User: What is the target, and where does the binder sit on it?

Advisor: It is an ASCH domain-containing protein from Alphaproteobacteria, or possibly one domain of it. The binder, a 63-residue minibinder, lays two helices and an N-terminal loop against a site made mostly of helices and loops. All structures and binding changes here are computed predictions, unconfirmed by measurement.

User: The target sequence is: MSLSVEAALTRWPGAVTFRYGDSAALNAEILALVRSGAKTVSCDALAGFEARGEVLPEPGRVDIALDWTGRPACAVKTLAVEHLRFCDMDEDRVAPQGEFRDLAHWRQGYEAYLRRAGVFSPEAVMVVERFRVVEDFG

The starting binder, our template until a candidate outranks it, is: SEEEFFIPGQPTIADLEWILEQLRRRYAASGRKDREVAEAIAYFEERLREKAERVARGEEPDQ

In silico complex, binder last:
């Protein structure tokens, strides 16, 4: 399936395009989980959004996830956004992220990531986004 | 954007097996009809096969 970006943006006015992950392999892994419904939550540190100058996710937005070749893979709708501290993360919020066996696995991965980014503390505010696929282009 | 915040390293064989177990449970719950889940299973089966082969050939550790 090779829907154009222009066609996807026409179907979803106001959407922006984005890619999951920072490599072709990671992008493909995340898209597989998202499109299957196994991943319905993502998160990142608030300080990370601020450092990159990125707009925070907002309930009601629909945005277009691209594959690594730049073609639309799916449209995702933000359903809810929460802020909570890293140390307050729990199993209920980790399970729908779809990538981690349990809270301990999540803590290990995210602490390492946040330390590399220079923003880790147990009190770091995490922006937790719940979403669903509203169209699968492929 | 940096939407993926998982793991500084490559997934282990155990990580891939766990993902496949979750996907297979989801597929069974759909009555084995969900195409996107079936595609995800095929993708991760190939990733697992590739990883296991590299480990068996001594080209990388499983860590």

Could W18Y+R26L+A40F cost the binder some of its predicted grip?

Advisor: In the binder's first helix, W18 rests against target F100 and R101, and R26 hydrogen-bonds to the backbone of target G37. A40, in the second helix, touches target A32. Yes, the predicted grip loosens greatly. No reliable bound arrangement emerges, and this candidate alone cannot show which replacement is responsible.

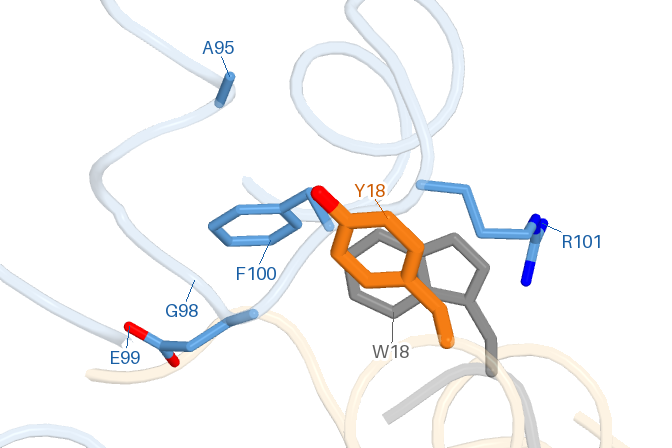
W18Y near target E99, F100 and R101, with the old side chain gray, the new one orange and target residues blue. Throughout, dashed lines are the polar contacts of just the one model drawn; the discussion ignores those that don't recur across predictions.

User: Does A40T alone give better predicted affinity than the template has?

Advisor: The methyl group of binder A40 meets target A32. No, predicted affinity is poorer. Threonine touches target A32 and S36, but binder E36 loses its packing against target R35, and binder V37 leaves target S36. The branched side chain may nudge the helix away.

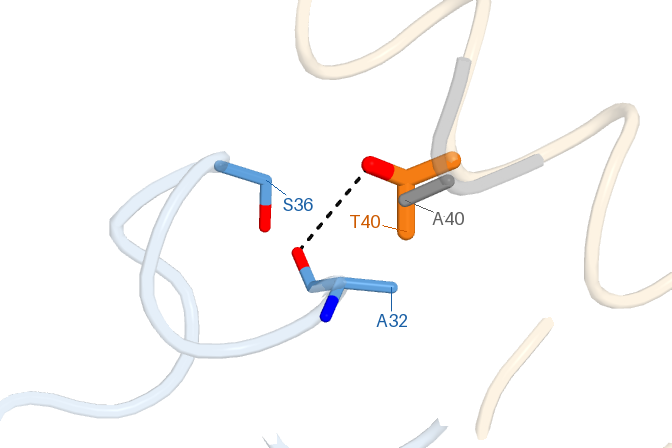
A40T beside target A32 and S36.

User: Which direction does the computed affinity move with R26H?

Advisor: Binder R26 donates a hydrogen bond to the target loop at G37. Computed affinity moves downward. The binder's placement becomes uncertain, but histidine is shorter and mostly uncharged, so it may fail to reach that backbone.

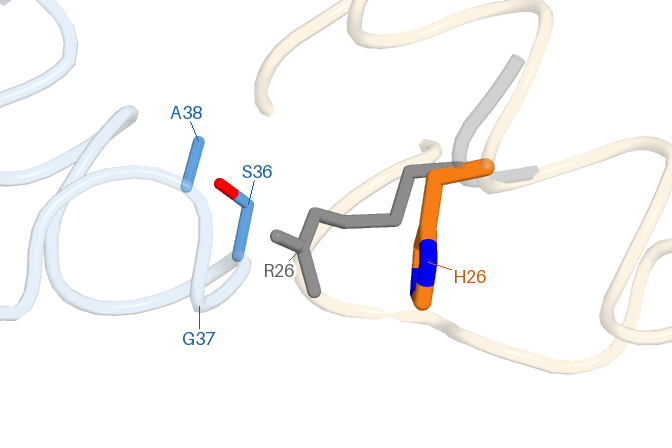
R26H laid onto the template's pose, near target S36, G37 and A38.

User: Would F6N likely compromise the binder's hold?

Advisor: F6, in the binder's N-terminal loop, only grazes target E99. Yes, the predicted hold is severely compromised. There is no dependable pose, and so faint an original contact does not explain so large a loss.

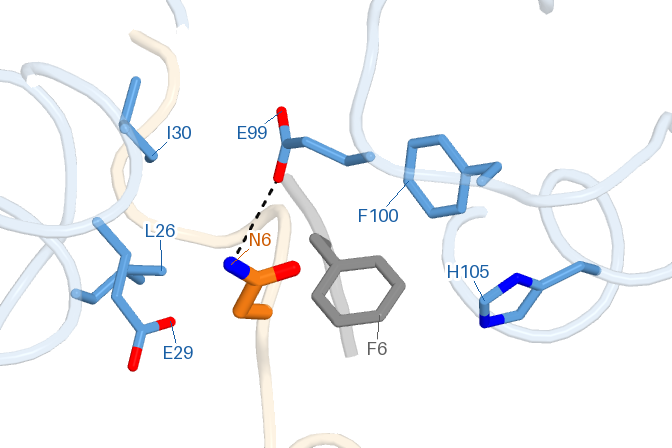
F6N with target L26, E99, F100 and H105.

User: What's R47G likely to do to binding?

Advisor: R47, in the binder's second helix, lies against target E29 and forms a salt bridge with it. The replacement is predicted to diminish binding. The new contacts are uncertain. Glycine removes both packing and charge, and it also tends to destabilize helices, so any of these could contribute.

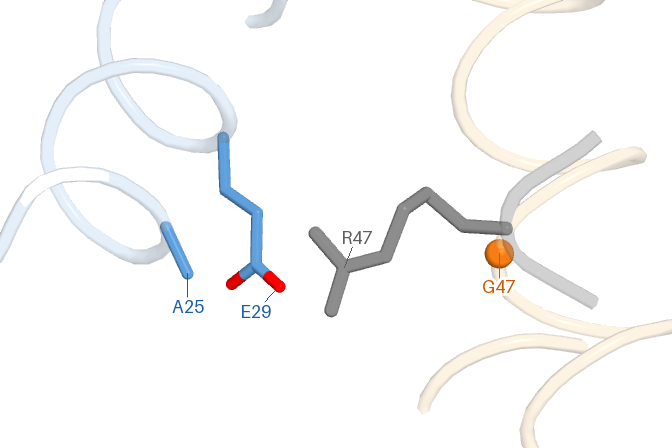
R47G near target A25 and E29.

User: Does E36R weaken the modelled interaction?

Advisor: E36, in the binder's second helix, touches target R35 and D136, with its negative charge close to that of D136. No, the modelled interaction tightens greatly, and this candidate becomes the template. Binder R36 forms a salt bridge with target D136 and a hydrogen bond to the backbone of target G138. Turning repulsion into attraction probably outweighs the positive charge of target R35 nearby.

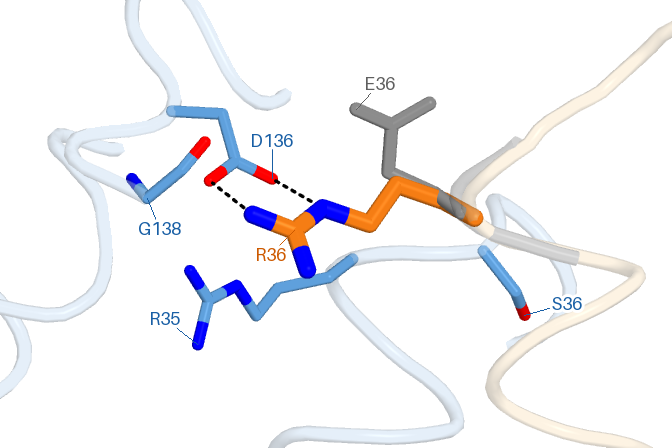
E36R among target R35, S36, D136 and G138.

User: Could Y43V cost the binder some of its predicted grip?

Advisor: Y43, in the binder's second helix, lies over target A28 and E29. No, the predicted grip tightens, so Y43V joins E36R in the template. Valine touches target E29 and A32, and the binder shifts, bringing its D15, L23 and R36 against target H105, L33 and S36, respectively. A smaller side chain may let both helices settle more snugly.

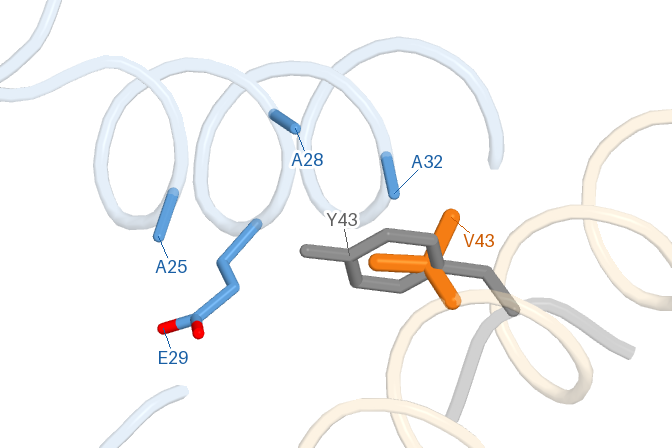
Y43V facing target A25, A28, E29 and A32.

User: Does L23P give better predicted affinity than the template has?

Advisor: L23, in the binder's first helix, makes a hydrophobic contact with target L33. No, predicted affinity is far poorer. The binder has no trustworthy placement. Proline cannot donate a backbone hydrogen bond and probably distorts the helix.

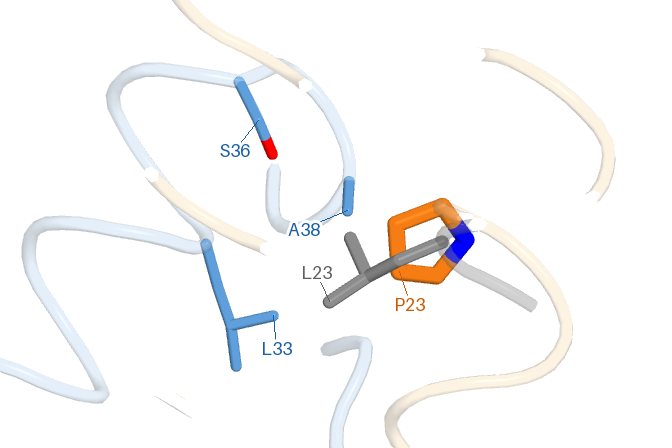
L23P laid onto the template's pose, near target L33, S36 and A38.

User: Which way does the computed affinity move with A40L?

Advisor: Binder A40 still sits against target A32. Computed affinity moves steeply downward. No clear pose remains, but the result fits that of threonine: the gap between the helices seems too narrow for a larger side chain, even a hydrophobic one.

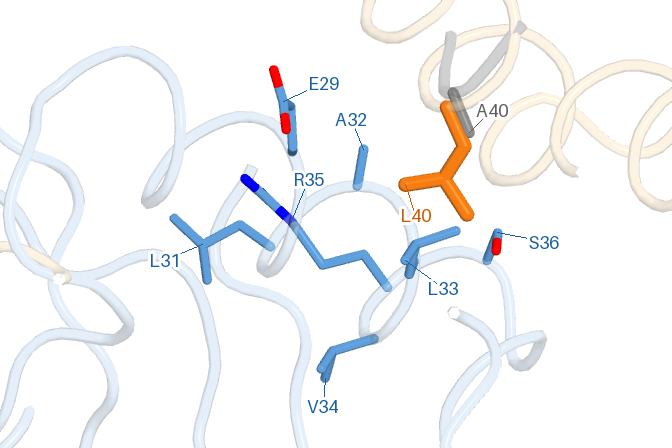
A40L laid onto the template's pose, near target A32, L33 and S36.

User: Would F44I likely compromise the hold?

Advisor: F44, in the binder's second helix, leans on target E29 and L33. Unlikely; the predicted hold stays about the same, and the template keeps F44. Isoleucine retains only the E29 contact. As the pose shifts, binder V43 gains target A28 and binder R47 gains target A25, perhaps offsetting losses that include the salt bridge from R47 to target E29.

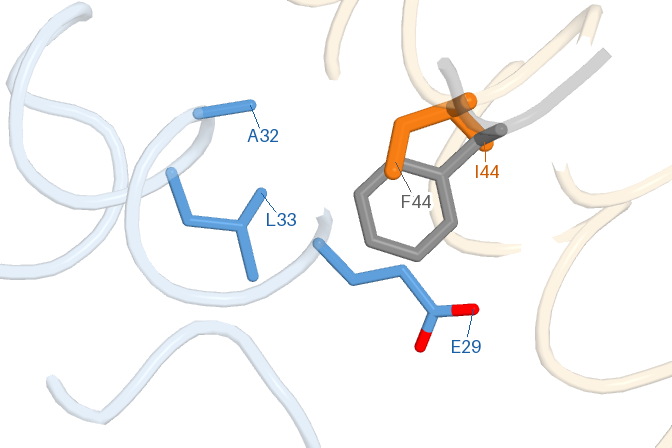
F44I beside target E29, A32 and L33.

User: What's A40Q likely to do to binding?

Advisor: Binder A40 meets target A32, alanine against alanine. The replacement is expected to diminish binding greatly. Its contacts cannot be assigned with confidence, but glutamine's flexibility and polarity apparently do not make up for its size.

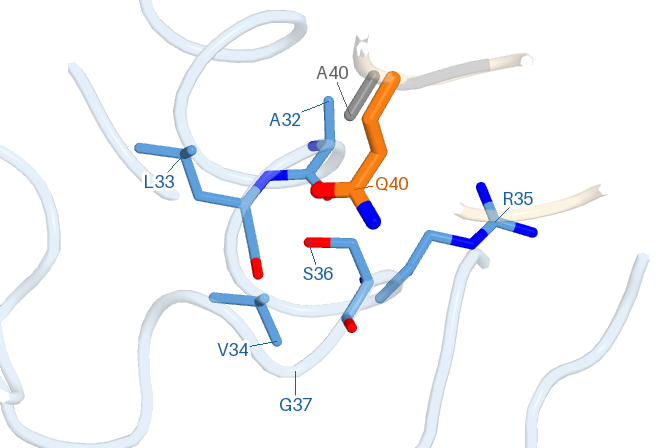
A40Q laid onto the template's pose, near target A32, R35 and S36.

User: Does E4D+W18F+F44N weaken the modelled interaction?

Advisor: Binder E4, in the loop, brushes target R19, G21 and D22. Binder W18 covers target F100 and R101, while binder F44 meets target E29 and L33. Yes, the modelled interaction weakens greatly, leaving no credible pose. Less hydrophobic surface at positions 18 and 44 is a plausible cause, though the three effects cannot be separated.

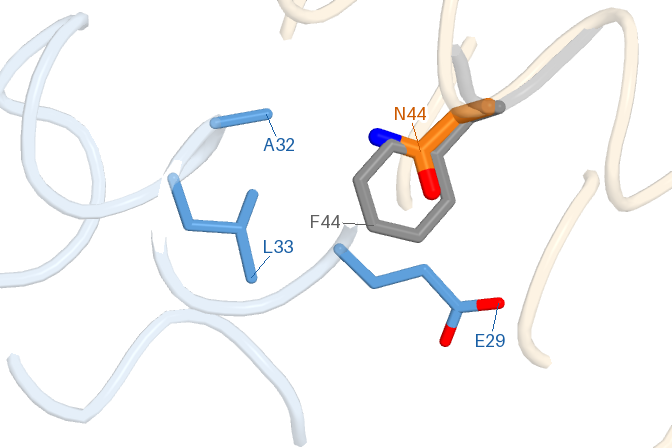
F44N laid onto the template's pose, near target E29, A32 and L33.

User: Could E3M cost the binder some of its predicted grip?

Advisor: E3, in the binder's loop, touches target F18 and F49, close to the like charge of target E129. No, the predicted grip stays about as before, and the template is unchanged. Methionine lies against target C43, F49, P57 and E129, while binder D15 loses its packing with target H105. Any relief of repulsion may be small or offset.

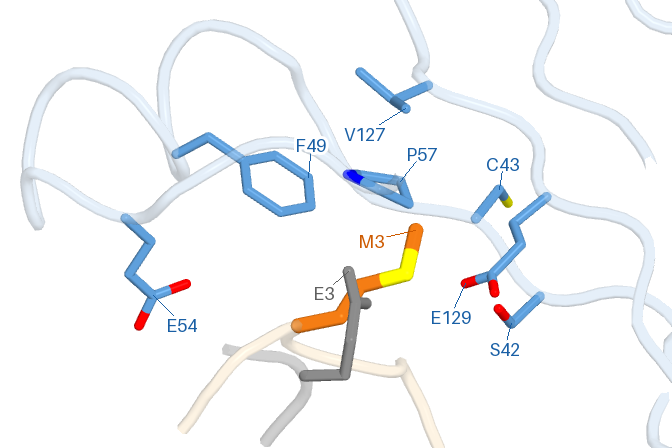
E3M among target C43, F49, P57 and E129.

User: Does A40F alone give better predicted affinity than the template has?

Advisor: Binder A40 offers target A32 just a methyl group. No, predicted affinity is far poorer. The bound arrangement is uncertain, but the ring probably crowds the target helix, in keeping with the other replacements here.

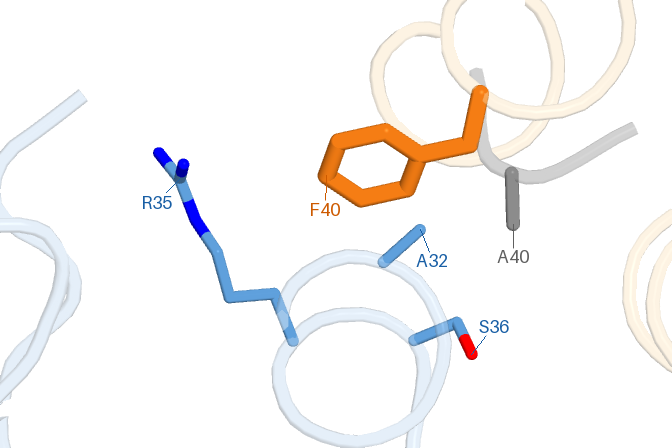
A40F beside target A32, R35 and S36.

User: Which direction does the computed affinity move with F6P+I7G+R26K?

Advisor: In the template, binder F6 skims target E99 and Y110, and binder I7 touches target L26 and E99. Binder R26 hydrogen-bonds to target G37 and contacts target A38. Computed affinity moves upward, and all three replacements enter the template.

The pose shifts. Binder P6 rests on target R116 and A117, the backbone of binder G7 hydrogen-bonds to target D22 and R116, and binder K26 lies along target G37 and A38. Binder F5 gains target A47, G48 and A51, while binder R47 loses its salt bridge. Rigid proline beside flexible glycine may give the loop a better-fitting shape, but no single replacement can take the credit.

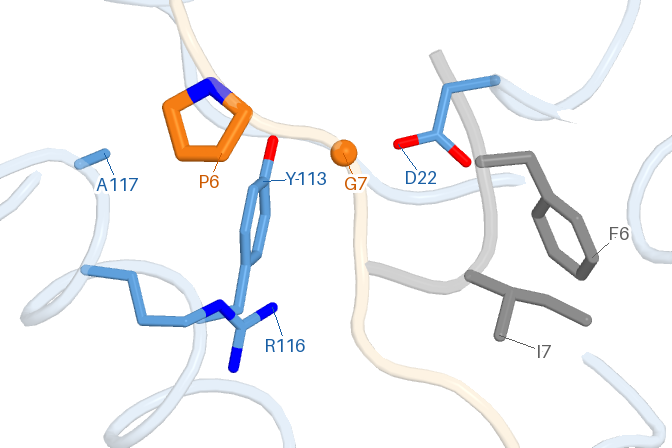
F6P+I7G, with the old binder laid onto the new pose, near target D22, Y113, R116 and A117.

User: Would R35E likely compromise the hold?

Advisor: The binder's own R35, in its second helix, hydrogen-bonds to the backbone of target G138. Unlikely; the predicted hold is about the same, and the template stays. Glutamate finds no lasting partner, and binder R36 also loses its bond to G138. A new hydrogen bond from binder Q10 to target S23 may partly compensate.

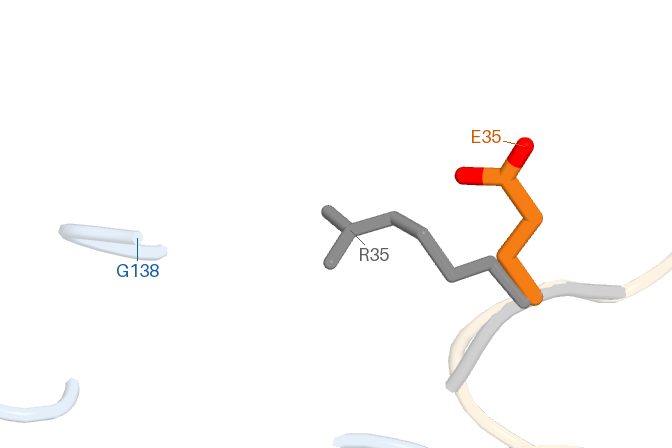
R35E near target G138.

User: What's R35K likely to do to binding?

Advisor: This replaces the same binder arginine that reaches target G138. Likely nothing: predicted binding is about equal, so the template keeps R35. Lysine makes no steady target contact, while binder R47 regains its salt bridge with target E29. Both replacements suggest that the hydrogen bond from position 35 is dispensable.

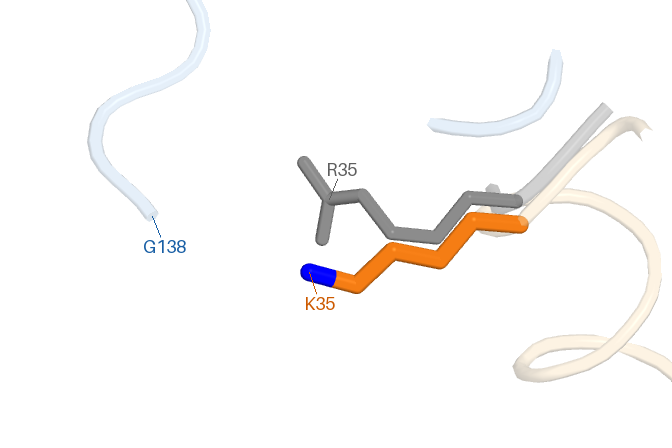
R35K near target G138.

User: Which candidate ranks best overall?

Advisor: The one carrying F6P+I7G+R26K+E36R+Y43V. Its predicted binding is far better than that of the starting binder, and its interface is modelled with confidence.

Its sequence is: SEEEFPGPGQPTIADLEWILEQLRRKYAASGRKDRRVAEAIAVFEERLREKAERVARGEEPDQ

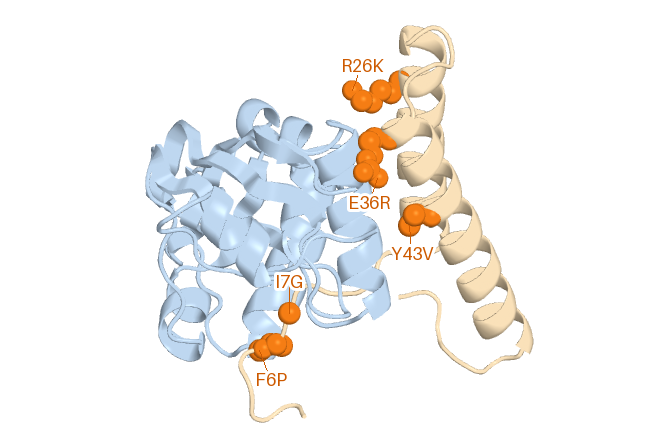
The whole final complex, with the target pale blue, the binder pale orange and the side chains that differ from the start as orange spheres.

User: What does this target want from a binder?

Advisor: On the binder's second helix, the predictions favor arginine at 36 to pair with target D136, alanine at 40 against target A32, and compact valine over tyrosine at 43. Position 44 accepts either phenylalanine or isoleucine. Arginine is preferred to glycine at 47, although its salt bridge appears optional.

On the first helix, the favored design has D15 pairing with target R101, W18 against target F100 and R101, L23 against target L33, and a long, positive side chain at 26 near target G37. D15 is never varied and W18 changes only alongside other residues, so their importance is less certain. In the loop, P6 and G7 are favored as a set with K26, with F5 filling out the packing. Binder positions 3 and 35 tolerate the replacements tried.

The predictions argue against a negative charge facing target D136, proline at 23 or glycine at 47 within the helices, histidine at 26, asparagine at 6 and, most consistently, anything larger than alanine at 40.